Engineer: The target is a thioredoxin domain-containing protein from Leptospira.

Target sequence: MKQYTIRTLISIFIFALLQCGSGIELTELPIGGNIEAIDKTGTKVNLQSFPEPVLLVFFGYTYCPDFCPNTFAKIKAATEGLSSLEKNHFRVIFVSIDPERDSTETVNKYVQFYIPNASGFSFDLATTNQIVKQYAAYVEKTKDGLSFDHSTYVYVLDSKRKTRKLIKSTDPKEVITKTIQALSGNSVQSK

Starting antibody Fv, numbered sequentially along each chain: VH: QVQLVQSGAEVKKPGASVKVSCKASGYTFRAFAINWMRQAPGQGLEWMGWIRPVLGHTTYADKFQGRVTFTLDTSISTAYMELSRLRSDDTAVYYCARLVFLGPDLDYETIWGQGTLVTVSS VL: DVVMTQSPLSLPVTLGQPASISCRSSQSLVNVDGENLLHWYLQKPGQSPQLLIYEASNRASGVPDRFSGSGSGTDFTLKISRVEAEDVGVYYCMQKFQAPRTFGQGTKLEIK

Folding the sequences together gives this model.
Amino acid sequence: MKQYTIRTLISIFIFALLQCGSGIELTELPIGGNIEAIDKTGTKVNLQSFPEPVLLVFFGYTYCPDFCPNTFAKIKAATEGLSSLEKNHFRVIFVSIDPERDSTETVNKYVQFYIPNASGFSFDLATTNQIVKQYAAYVEKTKDGLSFDHSTYVYVLDSKRKTRKLIKSTDPKEVITKTIQALSGNSVQSK
Amino acid sequence: QVQLVQSGAEVKKPGASVKVSCKASGYTFRAFAINWMRQAPGQGLEWMGWIRPVLGHTTYADKFQGRVTFTLDTSISTAYMELSRLRSDDTAVYYCARLVFLGPDLDYETIWGQGTLVTVSS
Amino acid sequence: DVVMTQSPLSLPVTLGQPASISCRSSQSLVNVDGENLLHWYLQKPGQSPQLLIYEASNRASGVPDRFSGSGSGTDFTLKISRVEAEDVGVYYCMQKFQAPRTFGQGTKLEIK
Repeated sequence: MKQYTIRTLISIFIFALLQCGSGIELTELPIGGNIEAIDKTGTKVNLQSFPEPVLLVFFGYTYCPDFCPNTFAKIKAATEGLSSLEKNHFRVIFVSIDPERDSTETVNKYVQFYIPNASGFSFDLATTNQIVKQYAAYVEKTKDGLSFDHSTYVYVLDSKRKTRKLIKSTDPKEVITKTIQALSGNSVQSK
Repeated sequence: QVQLVQSGAEVKKPGASVKVSCKASGYTFRAFAINWMRQAPGQGLEWMGWIRPVLGHTTYADKFQGRVTFTLDTSISTAYMELSRLRSDDTAVYYCARLVFLGPDLDYETIWGQGTLVTVSS
Repeated sequence: DVVMTQSPLSLPVTLGQPASISCRSSQSLVNVDGENLLHWYLQKPGQSPQLLIYEASNRASGVPDRFSGSGSGTDFTLKISRVEAEDVGVYYCMQKFQAPRTFGQGTKLEIK
């Protein structure tokens, strides 16, 4: 056996062990998954059409008081140290829960301020409610009619758009970093 | 260092307007809302509203709706609060604040400006 | 509007003794994720308010462990296990569940 063959196998094995030893739970979850729907502009949206192997799906609205900016700041902090190659492996998907006030254009402008490679969507109310239910998210308008009590999870989808992780607002930013790295499939030898 | 530095004290007559500035430094100004509060002498804190710089969305407490306007100059990272048709009971210290926290692994420091005393003399 | 009611409004305490401040909201402050959107601030004499406790029970950075928060839903408590001279000031609870953001009336803590 050539010395390079042994080193290559050891490197692959060590990488696999590092992925498994990260402590990040990546079991496929029975919620979330692909979104295929028509947005408010009449444009077909299908998350499988995005090339990135990792999608970070987040529900919010442009009038959100704190959680949306806080979540974007955490994602930015978690991804700042990624290599240029790793930064191409993920995309943030922002789905508005406030279709009455949010247009797709407004939501895109909003999210792309925080995360330049993000995509934002606003669907009609019925589609919004269906997606929220699909993700087992909760959305309830507050009594003032201006805010929402809503789930603040970041749903992490793999390349097949299966949900592999729910990242809580209270989780350390390193959970985001490690989940992206684990799911981006750092295998550069396979096409 | 994250800071919010407000303009100096003002004395106004009833019926006038006042415009208080709040200059941010040490963080990305457009990323977070600026809240405005006031505190009358010997009284508690009262929330007046907020402005979110990304899209310029404002929310005003009902009590101030129609008298208060929040604006921005993002080129100098400055927020403004203008209160019109001043009355003697508008005499207060006015505060701007970034009321944010980012959880255990990020700097979640809430920052208040030093306050601006506005005195409305009858 | 969510009404925040603090008790007591005046709290004279002997140095080294415990102190307890109650805050009650007119509606639940628990969001869908189970977080209590209630914060505690201290305003020391002549200063701007500073955050002590966020989300009912979490100490802000640099806050001594003699401060603790507890409660859920509509009833919340701030405790100081041993009051020190630097703890003098007015304590406010604030809800951030919905607009308008509202404060309690304040509890003035003084050393006897």

Analyst: Every structure and change in binding described here is predicted, not measured.

Engineer: Would light N31L with V32L make a stronger or a weaker candidate?

Analyst: Weaker, by prediction. Light V32 rests against target Y138, D149 and H150, with a backbone hydrogen bond to D149. Leucine keeps only Y138 and moves the bond there, suggesting a poorer fit. Light position 31 makes little contact either way, while light A99 loses its bond to target D144.

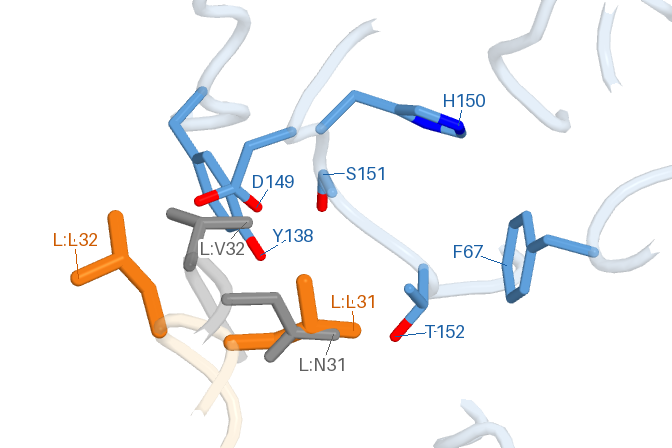
Light V32L and N31L near target Y138, D149 and H150, with old side chains gray, new ones orange and target residues blue. These views use one predicted model apiece and draw its polar contacts as dashes; the text follows the consensus of the predictions, so the two can differ.

Engineer: Would heavy H57F and D105Q with light A99S bind less well than the parent sequence?

Analyst: Yes, far less well in the model. Heavy D105 lies against target P172 and K173 and hydrogen-bonds to K173, whereas glutamine makes no lasting contact. Heavy F57 preserves histidine's packing but cannot supply its hydrogen bond to target T62. Light S99 keeps its backbone bond, so the heavy substitutions are the likelier cause.

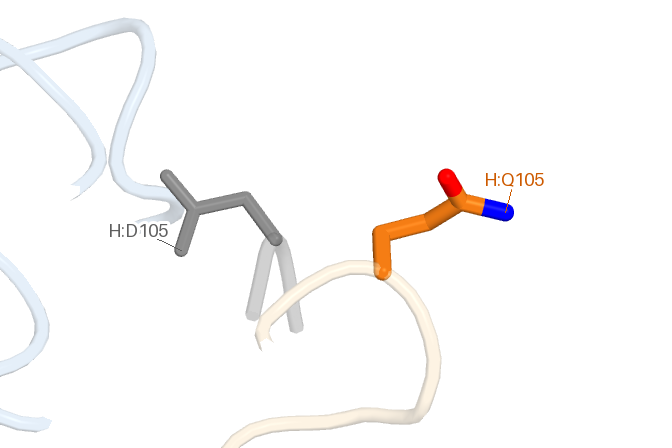
Heavy D105Q, with the old binder overlaid on the new pose and no target residue near enough to draw.

Engineer: Summarise the binding consequence of heavy R52K with light F97M.

Analyst: Essentially unaltered predicted binding, so the parent sequence stays. Lysine, also long and positive, trades arginine's hydrogen bond to the target Y63 backbone for bonds to target T62, C64 and Y110. Light M97 meets target D149 as phenylalanine does.

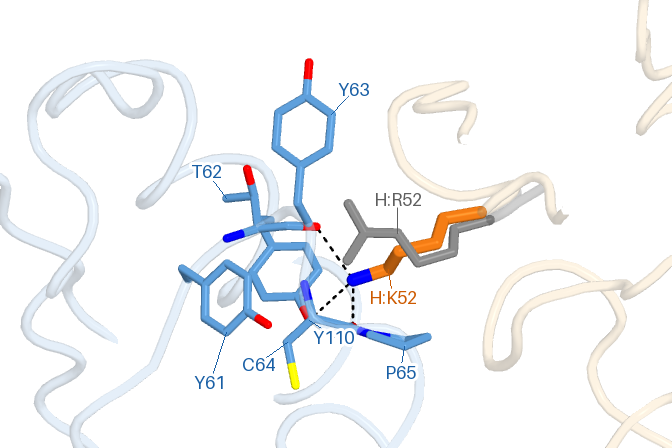
Heavy R52K beside target T62, Y63, C64, P65 and Y110.

Engineer: Is light K96S with P100R a stronger or a weaker candidate?

Analyst: Stronger, the prediction says, and it becomes the parent sequence. Light S96 gives up a salt bridge to target D66, though light R101 retains its own. Unlike proline, light R100 touches target L146 and bonds through its backbone to target D144. Removing proline frees a backbone NH, which may help this loop fit.

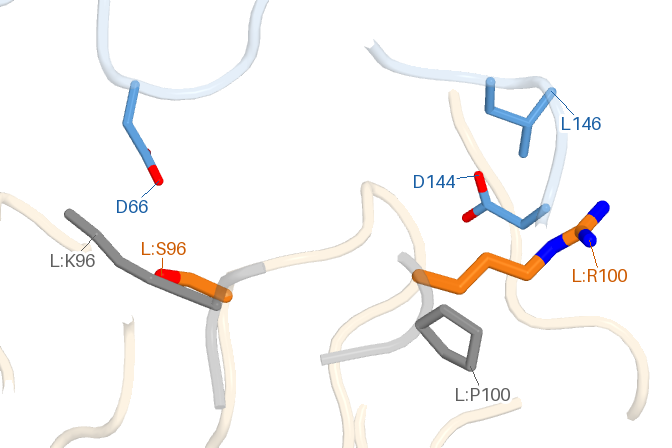
Light P100R and K96S with target D66, D144 and L146.

Engineer: Would light V32Q, R100T and R101Y bind less well?

Analyst: Yes, that is the prediction. Light Y101 cannot replace arginine's salt bridge to target D66, and light Q32 loses packing against target D149 and H150. Light T100 adds a hydrogen bond to target D144 but leaves L146. Any of these losses could contribute.

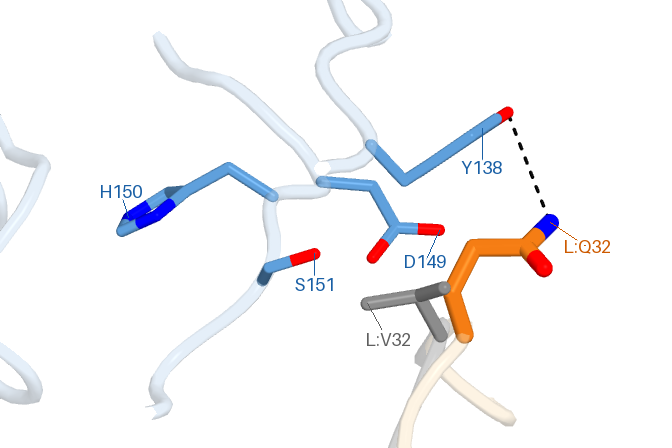
Light V32Q near target Y138, D149, H150 and S151.

Engineer: What is the consequence of light V30L with E35L?

Analyst: Enhanced predicted binding, and both carry forward. Light L35 loses glutamate's hydrogen bond to target S169, and light position 30 only grazes target D149 either way. Heavy R52 and L55 gain contact with target P69 and K109 respectively, but the local contacts don't explain the improvement.

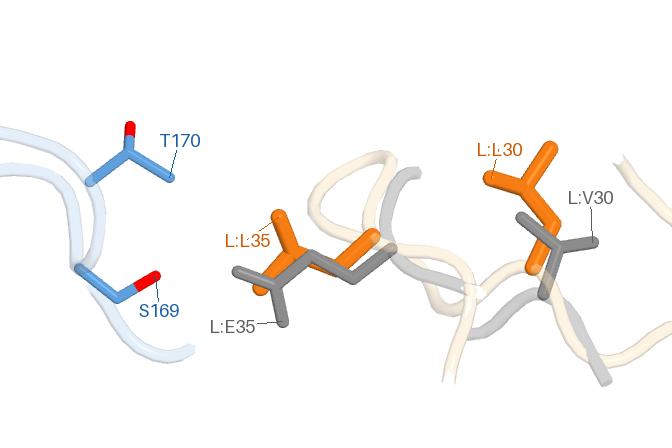
Light E35L and V30L, shown with target S169 and T170.

Engineer: Stronger or weaker with heavy R52W plus light N31Y and A99T?

Analyst: Weaker, as modelled. Tryptophan still lies against target P65, P69 and Y110 but lacks arginine's hydrogen bonds to target C64, Y110 and Y114. Light T99 exchanges a bond to target D144 for one to L146. Light Y31 gains packing and hydrogen bonds around target F148 and H150, so added contact alone guarantees nothing.

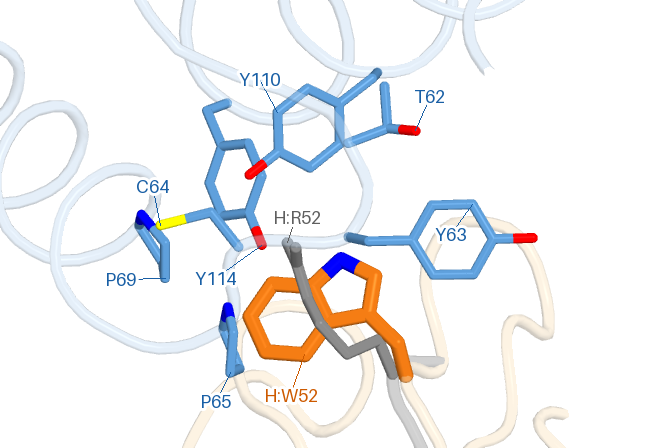
Heavy R52W among target C64, P65, P69, Y110 and Y114.

Engineer: Would heavy L106F with light R101G bind less well than the parent sequence?

Analyst: Yes, it is expected to. Heavy F106 keeps leucine's contact with target K74 and adds A73. Glycine, however, removes the light chain's remaining salt bridge to target D66, which probably outweighs that gain.

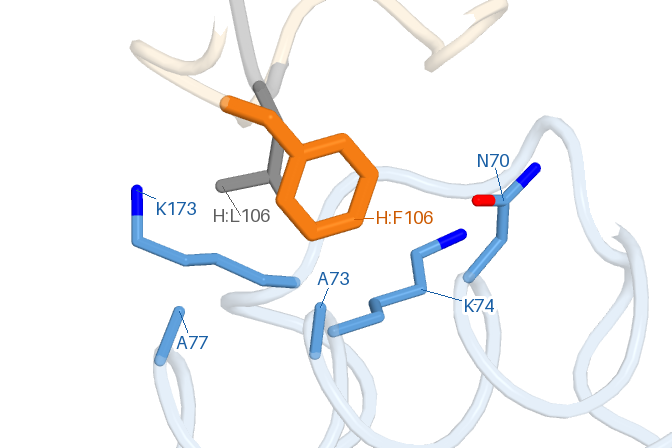
Heavy L106F near target N70, A73, K74, A77 and K173.

Engineer: Summarise the effect of heavy F32W, R52L and V54L.

Analyst: Enhanced computed binding, making this mutant the parent sequence. Heavy W32 extends phenylalanine's contact with target P69 along the helix to N70 and A73. Heavy L52 gives up arginine's hydrogen bonds and sits against target Y63 and P65, while heavy L54 keeps target Y110 and F113 but loses Y114. Better nonpolar fit is plausible, though no substitution can take sole credit.

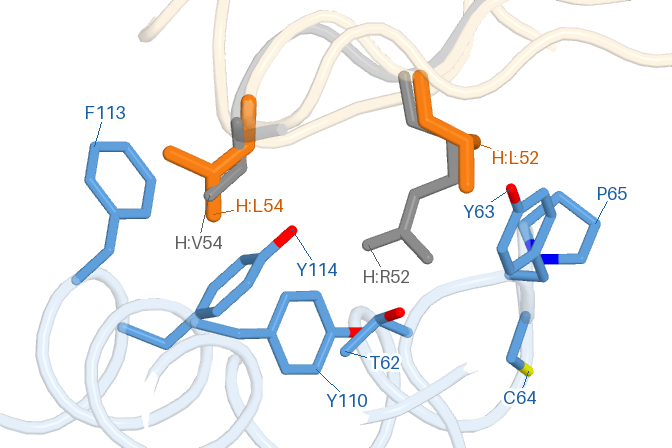
Heavy R52L and V54L with target Y63, P65, Y110, F113 and Y114.

Engineer: Would heavy L54Y with light L37F and Q98F be stronger or weaker?

Analyst: Predicted to be weaker. Heavy Y54 adds target K109, but light F37 loses leucine's contact with target F67. Light position 98 shifts from target D144 to T142, and light A99 and R100 lose their backbone bonds. The bulkier rings may unsettle the light loops.

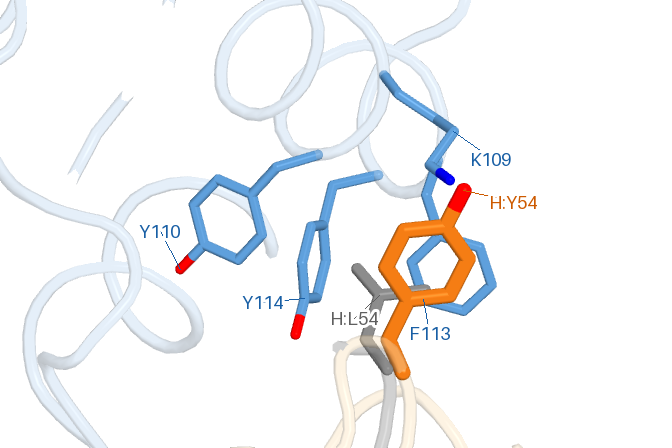
Heavy L54Y beside target K109, Y110, F113 and Y114.

Engineer: Does light L35I with A99S bind less well?

Analyst: No, about as well in the model, and neither is kept. Light L35, which by now contacts target F67, gives way to an isoleucine against target T170. Light S99 preserves alanine's bonds to target D144 and S147, presumably because they use its backbone.

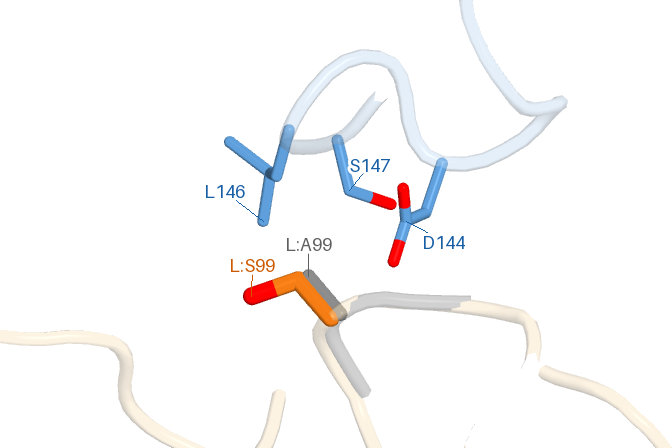
Light A99S with target D144, L146 and S147.

Engineer: What do heavy W32L and light R101V do to binding?

Analyst: They are predicted to reduce it. Heavy L32 only brushes target P69, leaving N70 and A73, and light V101 cannot pair with the charge of target D66. Heavy D105 also loses its backbone bond to target K173.

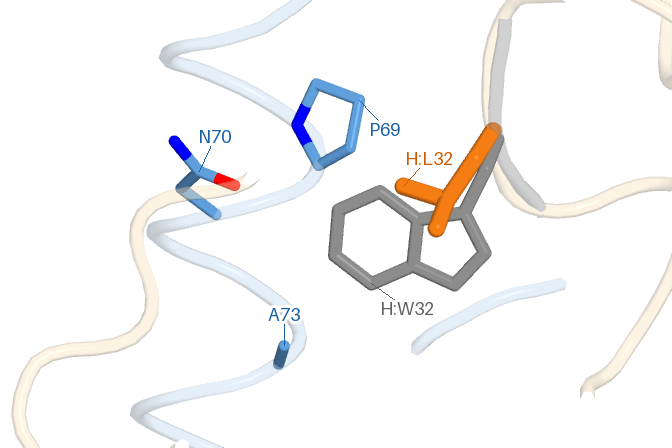
Heavy W32L beside target P69, N70 and A73.

Engineer: Are heavy W32Y and L52W with light A99T a stronger or a weaker combination?

Analyst: Weaker, by computation. Heavy Y32 reaches only target P69, and light T99 and R100 lack the backbone bonds to target D144. Heavy W52 covers more surface than leucine and hydrogen-bonds to target Y114, apparently without compensating.

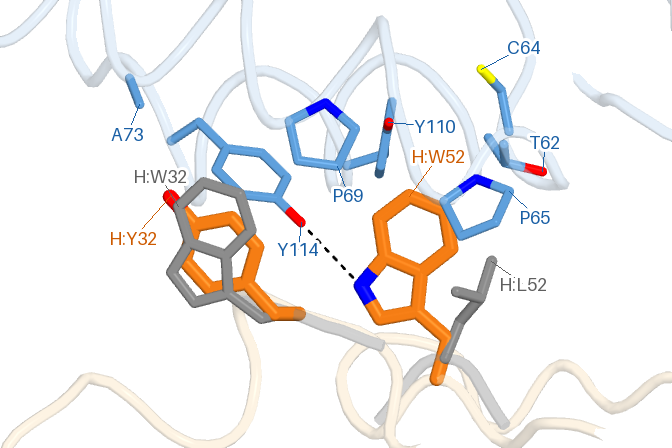
Heavy L52W and W32Y near target C64, P65, P69, A73, Y110 and Y114.

Engineer: Would heavy L54V with light A99S bind less well?

Analyst: No, predicted binding is about equal, and the parent sequence stands. Valine keeps target Y110 and F113 and regains Y114, so either aliphatic residue seems to suit this aromatic patch. Serine again preserves alanine's contacts, although light L35 slips off target F67.

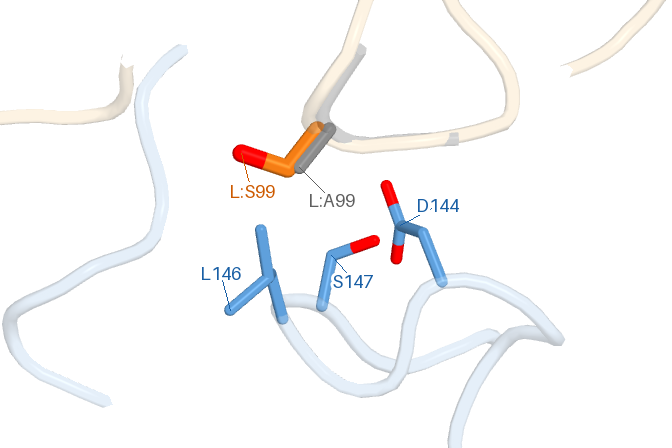
Light A99S alongside target D144, L146 and S147.

Engineer: Summarise the consequence of heavy R30Y, W32E and Y108I.

Analyst: Reduced binding is expected. Heavy Y30 meets target F113 as arginine does, but heavy E32 only skims the helix that tryptophan covers, and heavy I108 loses tyrosine's contact with target A73. Removing both rings from that helix is the likely cost.

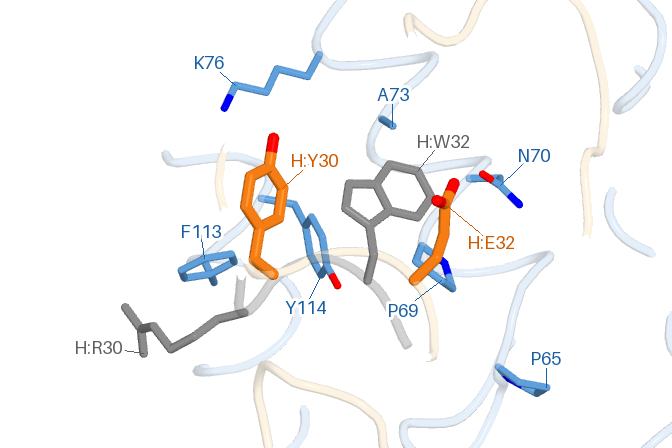
Heavy W32E and R30Y with target P69, N70, A73 and F113.

Engineer: Which design is best overall?

Analyst: The one carrying heavy F32W, R52L and V54L with light V30L, E35L, K96S and P100R. Its predicted binding is far better than the start's, and its interface is modelled with confidence.

Its sequence: VH: QVQLVQSGAEVKKPGASVKVSCKASGYTFRAWAINWMRQAPGQGLEWMGWILPLLGHTTYADKFQGRVTFTLDTSISTAYMELSRLRSDDTAVYYCARLVFLGPDLDYETIWGQGTLVTVSS VL: DVVMTQSPLSLPVTLGQPASISCRSSQSLLNVDGLNLLHWYLQKPGQSPQLLIYEASNRASGVPDRFSGSGSGTDFTLKISRVEAEDVGVYYCMQSFQARRTFGQGTKLEIK

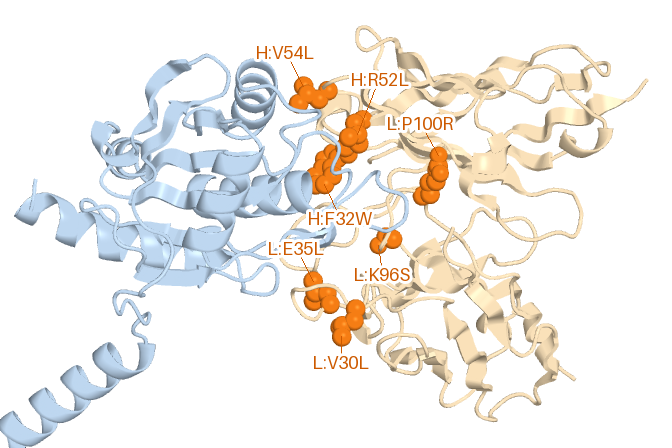
The whole final complex, with the target pale blue, the binder pale orange and side chains differing from the start as orange spheres.

Engineer: What does this target want from a binder?

Analyst: Every mutant combines substitutions, so individual preferences are inferences. On the heavy chain, the predictions favor tryptophan at 32 across target P69, N70 and A73, leucine at 52 against target Y63 and P65, and leucine or valine at 54 against target Y110 and F113. They also favor keeping the hydrogen bonds of heavy H57 and D105.

On the light chain, they favor arginine at 101 opposite target D66, compact valine at 32 by target Y138 and H150, and leucine at 37 against target F67. Light 35 accepts leucine or isoleucine. Alanine or serine at light 99, followed by arginine, suits backbone bonding to the target's D144 loop.

They argue against shrinking heavy W32, placing tryptophan at heavy 52, enlarging light V32 or L37, and removing the charge of light R101.